Target, glycine cleavage system H protein from Chlorobium phaeobacteroides: MNFPDDLRYTSDHEWVKVLDDGKVRVGITDFAQSELGDIVFVETKPVGTVLKQQDIFGTVEAVKTVADLFAPVTGKINAVNDALDAAEIVNSSPYDEGWMIEIIVDDPEQVNALMTVQEYKKTVGE

Starting binder, a nanobody (VHH): EVQLVESGGGLVQPGGSLTLSCAASGFTFSDNIMAWYRQAPGKKRELVAGILSRGVTKYMDSVKGRFTISRDNAKNSVYLQMNSLRAEDTAVYYCAALVMGDSGSERYWGQGTLVTVSS

Predicted complex (target, then binder):
């Protein structure tokens, strides 16, 4: 399994990539997509939605199960990945093509408080 | 209380058409994923078609071009138009809703409606 060193992680298996200008991208980890199996649908809340940390920002429906997606940080949805209509990209490319939302972050300290890759690996037994 | 009530099943000849309906209540219909599943005798329940809150649709490969899922948010209803029916489409068809609640999302099922395709 792949766990990029340059990302931050949540206990709910979301990854966070820091972008320029106080923005982050969010998706689910390689571990999460493997546990879910084949993903059929991804639905997110629309651009402009204001999220508090831990708010549900979307849902993944897989063949076997369903999983909620939780906001890793407080902020506002700036973009949603239109390519998610082909939801299998979350299985095949969870860290690149399979990103889900972009958030304009209200509090950068929330990003700094997220798990490092080392901490996340312990959570998933790696 | 979430309720999903399917109707429109029946006996139809191969090549025929049938429209399934699902009336939903007990949740905010316009914000949720709706889907049709089916279960043939001796097989696992499988996704047939789904429709997101924003109207994007997906279909299993074997029904693409033959089945059309749609929703009417004013009537809290989802439909499955089934054309060019085949014997392998024989199954109990279930309406399903994925409802995002305050404490998480849950999947709800209707009681099912039987579709039999037979000559």
């Amino acid at each position: 399994m792949n766990f990029p060193d340059d990302l931050r992680y949540t206990s709910d298996h979301e990854w966070v990539k820091v972008l320029d200008d106080g923005k982050v991208r969010v998706g689910i980890t390689d571990f999460a997509q493997s546990e879910l199996g084949d993903i059929v649908f991804v639905e997110t809340k629309p651009v402009g939605t204001v999220l508090k940390q831990q708010d549900i920002f979307g849902t993944v429906e897989a063949v076997k199960t369903v999983a909620d997606l939780f906001a890793p940080v407080t902020g506002k949805i700036n973009a949603v990945n239109d390519a998610l209509d082909a939801a299998e990209i979350v299985n095949s490319s969870p860290y690149d093509e399979g990103w889900m939302i972009e958030i304009i972050v209200d509090d950068p300290e929330q990003v700094n408080a997220l798990m490092t890759v080392q901490e996340y690996k312990k959570t998933v037994g790696e | 209380e979430v309720q999903l009530v399917e109707s429109g099943g029946g006996l139809v000849q191969p090549g025929g058409s049938l429209t399934l309906s699902c009336a939903a209540s007990g949740f905010t219909f316009s914000d949720n994923i709706m889907a049709w599943y089916r279960q043939a005798p001796g097989k696992k329940r499988e996704l047939v078609a789904g429709i997101l809150s924003r109207g994007v649709t997906k279909y299993m490969d074997s029904v693409k071009g033959r089945f059309t899922i749609s929703r009417d948010n004013a009537k809290n209803s989802v439909y499955l138009q089934m054309n060019s029916l085949r014997a392998e489409d024989t199954a109990v068809y279930y309406c399903a809703a994925l409802v995002m609640g305050d404490s998480g999302s849950e999947r709800y099922w209707g009681q099912g409606t039987l579709v039999t395709v037979s000559s």

The site on the target comprises strand residues V40, F41, V42, E43, T44, G58, T59, E61, V66, D68 and F70, loop residues K45, P46 and I56, and helical residues D82, D85 and E88, mixing carboxylates with hydrophobic patches. Each chain is numbered sequentially, without an antibody scheme, and residues belong to the binder unless marked as the target's. All structures and outcomes here are computational, predicted by a model rather than measured in an assay. The starting nanobody, the first running best, cannot be placed reliably on the target.

Round 1, S53→R + V56→Y in CDR2, is disfavored by the calculation and is dropped. Both swaps enlarge the side chain, and arginine adds a positive charge. Neither design has a dependable position on the target, so contacts cannot explain the decline.

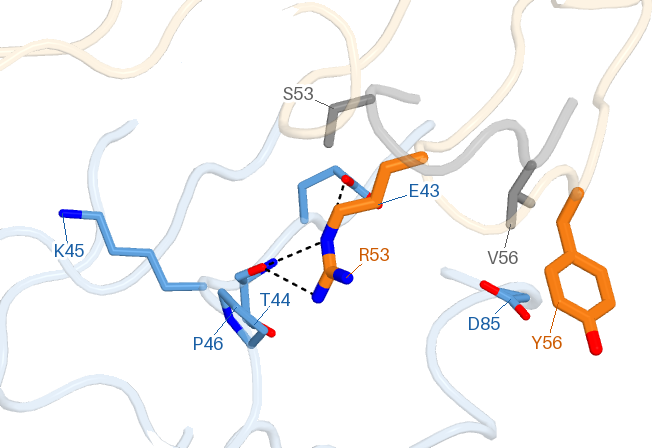
S53→R + V56→Y near target E43, K45, P46 and D85, with old side chains in gray, new ones in orange and target residues in blue. Only one of the repeated predictions is pictured each time, with dashes for its possible hydrogen bonds; the text goes by what most predictions agree on, which may be fewer bonds.

Round 2 pairs CDR1 and CDR3 swaps, D31→F + R107→F, and predicted affinity stays about the same. Aromatic rings replace charged side chains and offer more surface to bury, yet the binding geometry remains unresolved. The start is still the running best.

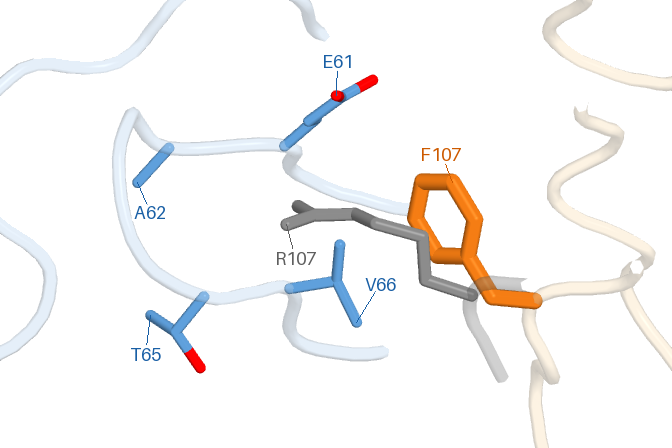
R107→F beside target E61, A62, T65 and V66.

In round 3, L52→N + S105→P makes little difference to the calculation and is not kept. CDR2 trades a hydrophobic side chain for an amide, while proline restricts the CDR3 backbone. Neither residue can be assigned a partner before or after.

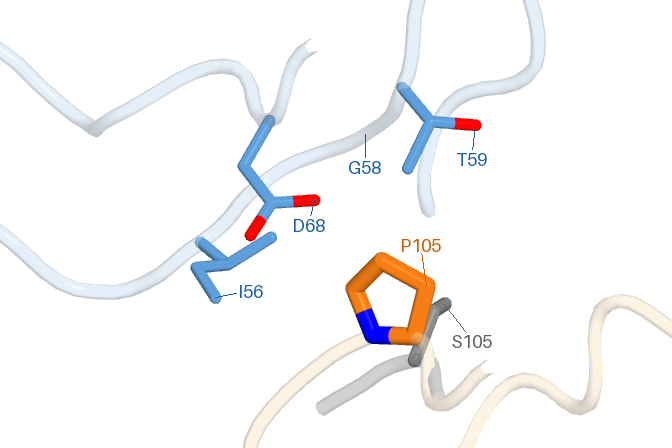
S105→P near target I56, G58, T59 and D68, with the old binder overlaid on the new pose.

Round 4, V56→K + K58→S, gives a poorer predicted binder and is discarded. In effect, a lysine moves two places along CDR2 and a valine is lost, with net charge unchanged. Placement on the target is still uncertain, leaving the cause open.

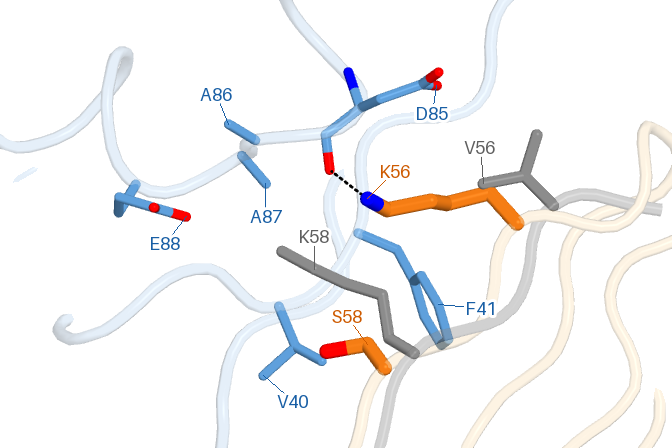
V56→K + K58→S with target V40, F41, D85 and E88.

With M100→R + S105→P in round 5, predicted affinity is essentially unchanged. These CDR3 residues do acquire definite contacts: R100 forms a salt bridge with target D68, and P105 rests against target V66 and D68. A plausible charge pair thus need not mean a better design, and the start remains the running best.

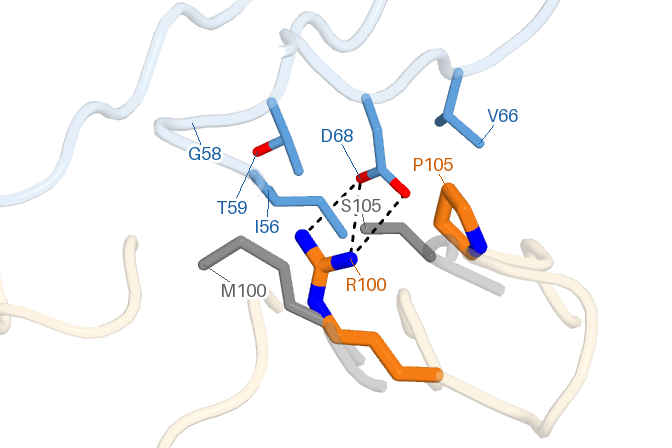
M100→R + S105→P with target I56, T59, V66 and D68.

Round 6, L52→R + M100→A, is neither favored nor disfavored. CDR2 gains a positive charge and CDR3 loses a long hydrophobic side chain, but no reliable orientation emerges. Adding a cation against an acidic target is evidently not enough here, and neither swap is retained.

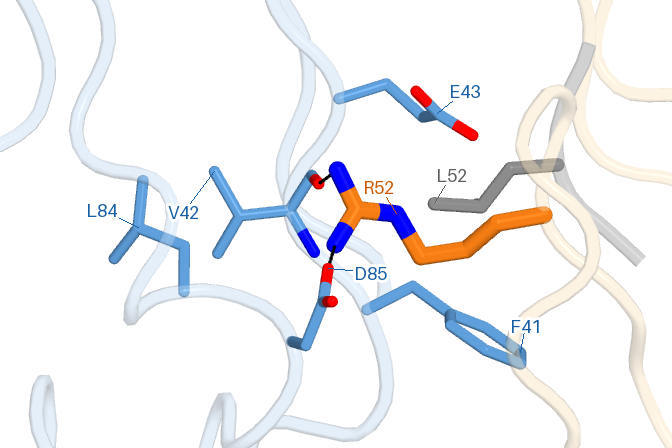
L52→R near target F41, V42, E43, L84 and D85.

In round 7, L52→N + R107→N raises predicted affinity slightly and becomes the running best. The nanobody now has a defined position, with N52 in CDR2 lying against target F41 and hydrogen bonding to target E43, while N107 in CDR3 only grazes target V66. An amide can donate a hydrogen bond where leucine cannot, which may suit this strand. However, L52→N brings no gain alongside S105→P in round 3, so the credit stays with the pair.

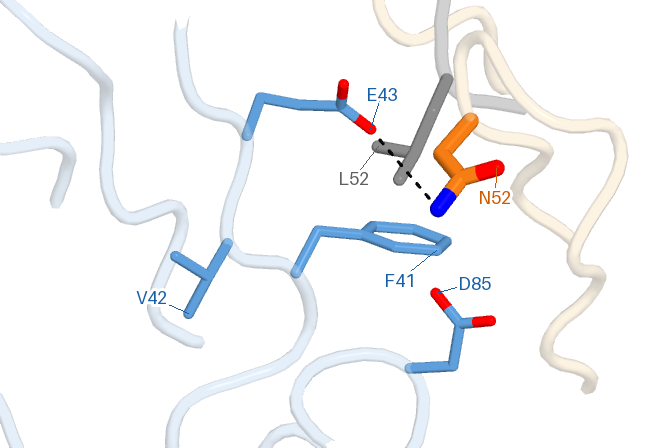
L52→N beside target F41, V42, E43 and D85.

Round 8 makes the CDR2 swaps R54→K + V56→N, and predicted affinity falls. In the running best, R54 forms a salt bridge with target D85 and V56 packs against the same residue; afterwards, the placement is uncertain again. Lysine keeps the charge, suggesting that arginine's broad guanidinium group, valine's nonpolar surface or both matter. R54 and V56 stay.

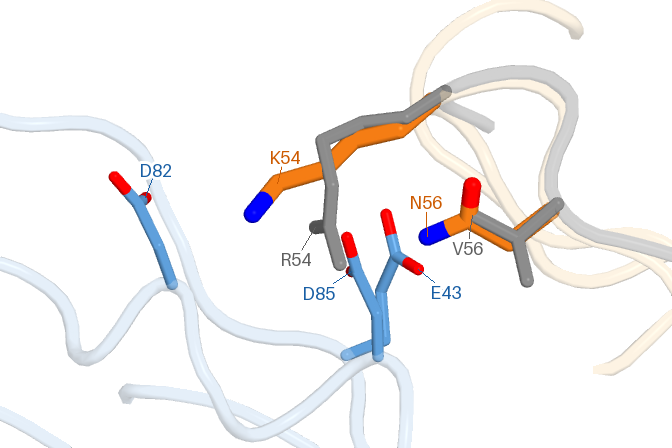
R54→K + V56→N with target E43, D82 and D85.

Round 9, G104→R + N107→R in CDR3, is favored by the calculation, and both swaps are carried forward. Position 107 regains its original arginine, exchanging a marginal contact with target V66 for a salt bridge with target E61. Elsewhere, K58 gains a salt bridge with target E88. R104, like the glycine before it, only brushes target I56 and D68. Better charge pairing is a likely explanation, although the swaps are not tested separately.

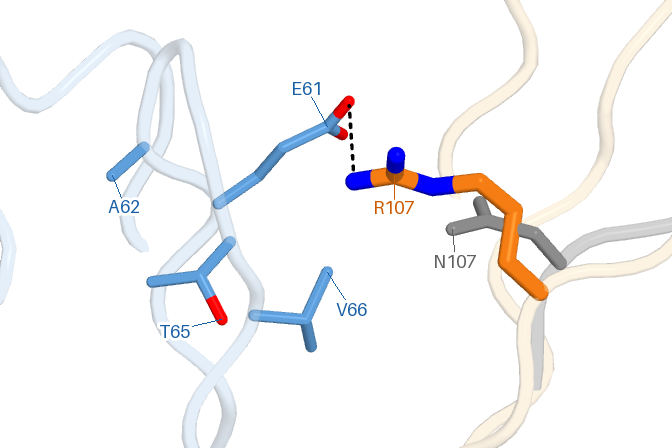
N107→R near target E61, A62, T65 and V66.

In round 10, G101→L + D102→S yields a comparable predicted binder, and the running best stands. Both CDR3 positions make only glancing contact with target I56 before and after, so the leucine apparently finds little to bury itself against. R54 gains a salt bridge with target D82 and V56 meets target F41, while K58 loses its bridge to target E88; these shifts may offset one another.

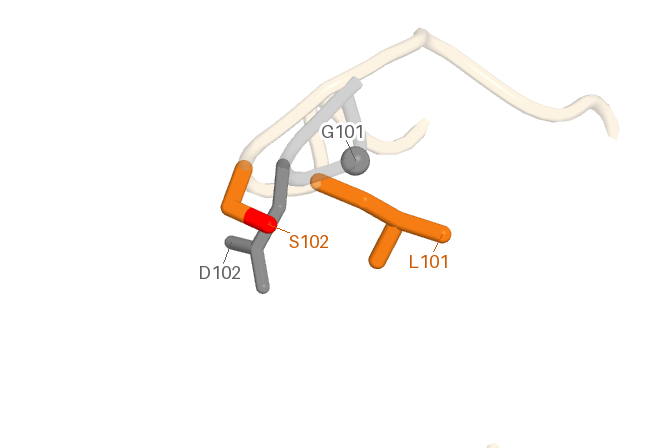
G101→L + D102→S, with no target residue near enough to be drawn.

Round 11, M100→L + D102→I, lowers predicted affinity and is set aside. M100 lies against target E43, G58 and T59; leucine keeps these contacts and adds target K45 and I56, while I102 makes a main-chain hydrogen bond with the backbone of target I56. Elsewhere, Y37 loses its hydrogen bond to target E61, L98 leaves target V66, and the R54 salt bridge moves from target D85 to D82. The local gains in CDR3 seem to come at the expense of the wider interface.

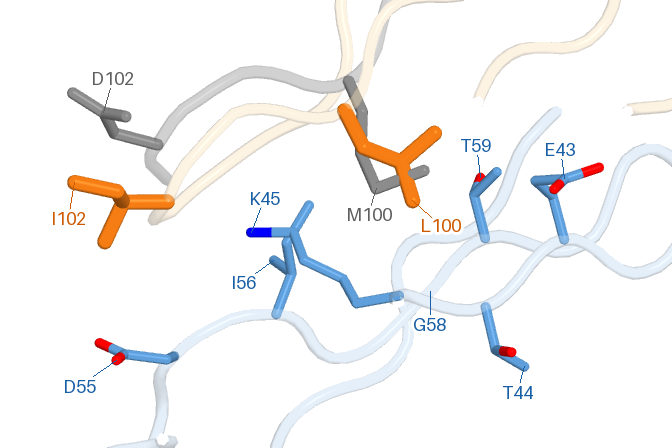
M100→L + D102→I with target E43, K45, I56, G58 and T59.

For round 12 the swaps are D102→R + R104→G, which the calculation disfavors. An arginine effectively moves within CDR3 and an acid is removed, but position 102 still only skims target I56, and position 104 target I56 and D68. Contacts are even added elsewhere, including I33 against target E61 and N52 against target E43. The contacts do not account for the decline, and the pair is dropped.

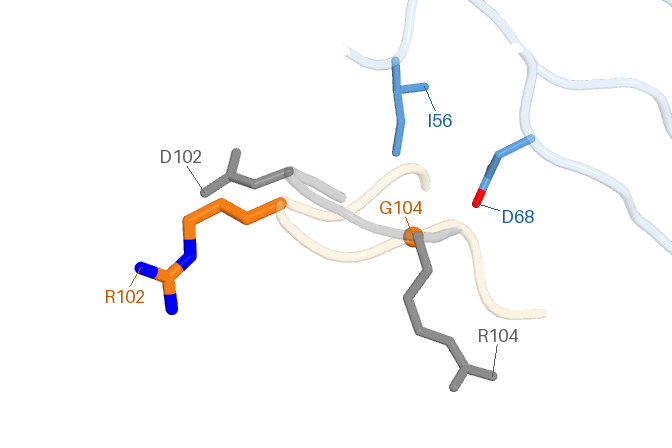
D102→R + R104→G near target I56 and D68.

Round 13, D31→Y + D102→E, produces a far better predicted binder and the new running best. D31 in CDR1 has no consistent partner, whereas Y31 packs against target K45 and P46. An aromatic face is well suited to a proline ring and the aliphatic stem of a lysine. E102, like the aspartate, stays at the fringe of target I56.

In CDR2, N52 gains a hydrogen bond to the backbone of target V42, and R54 adds packing and a salt bridge with target D82. The links from Y37 to target E61 and from K58 to target E88 are lost. The contacts point to tyrosine as a new anchor, but its effect cannot be separated from that of E102.

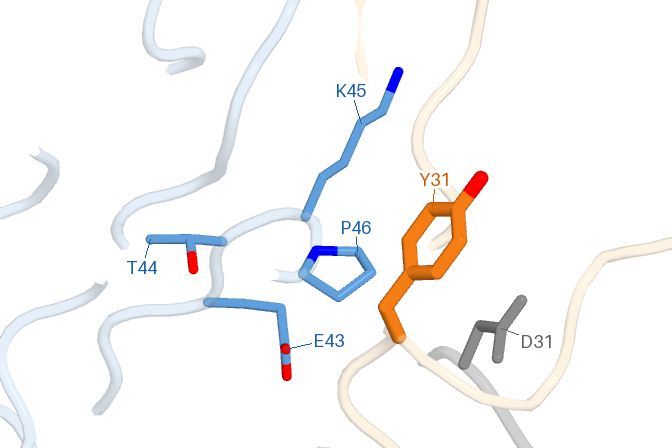
D31→Y beside target E43, T44, K45 and P46.

With S53→K + M100→N in round 14, predicted affinity falls sharply, and neither swap is kept. S53 in CDR2 hydrogen bonds to target E43 through both backbone and side chain; lysine substitutes a salt bridge. M100 in CDR3 spreads across target E43, T44, K45, I56 and G58, whereas the shorter, polar asparagine offers just a hydrogen bond to target T59. Y31 and N52 also lose the contacts gained in round 13, as framework residues Y37 and L47 engage the target. The new polar interactions appear to be a poor exchange for a close fit.

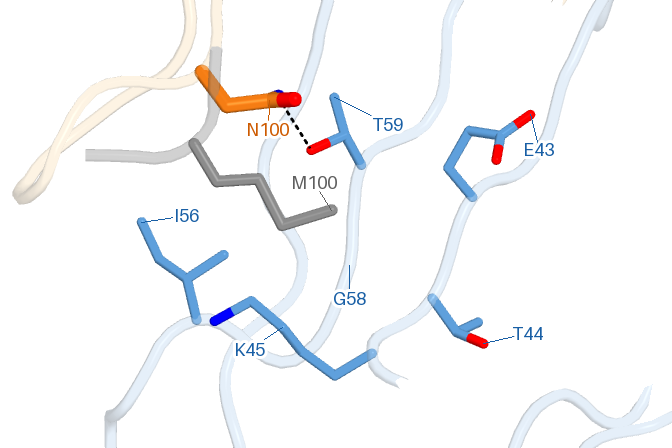
M100→N with target E43, T44, K45, I56, G58 and T59.

Round 15, Y31→W + K58→I, is disfavored, leaving the running best in place. Both positions keep their partners: target K45 and P46 for residue 31, and target V40 and F41 for residue 58. Although M100 gains contact with target T59, N52 loses its bond to the backbone of target V42, R54 its packing with target D82, and L98 its contact with target T59. The larger indole or the branched isoleucine may nudge the other loop residues out of position.

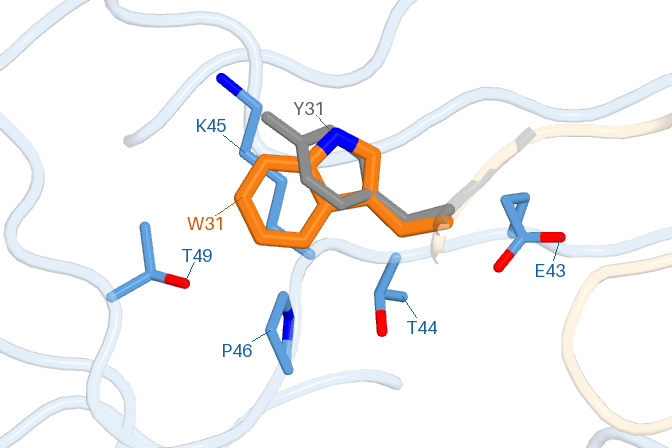
Y31→W near target E43, K45, P46 and T49.

In round 16, N32→R + E102→W gives a far poorer predicted binder and is rejected. N32 in CDR1 lightly touches target E43, while arginine finds no lasting partner. W102 goes well beyond the glutamate's slight contact, packing against target K45, T49 and D55 and bonding backbone to backbone with target I56. Meanwhile, Y31 loses target K45 and P46, and the N52 hydrogen bond shifts from the backbone of target V42 to target E43. Tryptophan may compete with Y31 for the same target loop, or R32 may disturb CDR1.

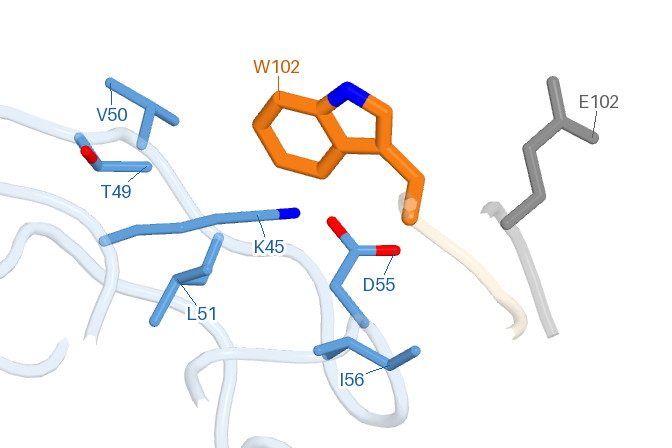
E102→W beside target K45, T49, D55 and I56.

The best design overall is that of round 13: EVQLVESGGGLVQPGGSLTLSCAASGFTFSYNIMAWYRQAPGKKRELVAGINSRGVTKYMDSVKGRFTISRDNAKNSVYLQMNSLRAEDTAVYYCAALVMGESRSERYWGQGTLVTVSS

It differs from the start by D31→Y + L52→N + D102→E + G104→R, position 107 having returned to arginine. Its predicted affinity is far higher than that of the start, and its interface is modelled with confidence.

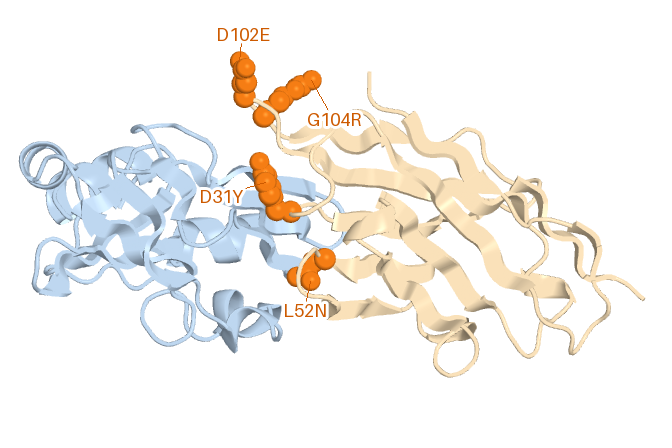
The whole final complex, with the target in pale blue, the binder in pale orange and side chains that differ from the start as orange spheres.

For this target, the predictions favor close packing and hydrogen bonds along the strands, flanked by arginines that meet specific carboxylates. In CDR1, they favor tyrosine at 31 against target K45 and P46, with hydrophobic I33 on target F41 and E43. In CDR2, small polar residues at 52 and 53 bond to the backbone of target V42 and to target E43, R54 pairs with target D82 and D85, V56 packs against target D85, and K58 lies over target V40 and F41. In CDR3, L98 covers target T59 and V66, flexible M100 spans target E43 to K45, I56 and G58, S105 bonds to target T59 and D68, and R107 pairs with target E61. E102 and R104 are peripheral, and their individual value is unresolved.

Because every swap comes with a partner, the cautions are inferences. The calculation disfavors designs that put a long cation at 53, replace V56 or K58, or carry a bulky hydrophobic residue or arginine at 102. Once the interface is defined, it also disfavors those that replace Y31, R54 or M100. Above all, the predictions favor keeping all three loops seated together over adding positive charge or local contacts that displace existing ones.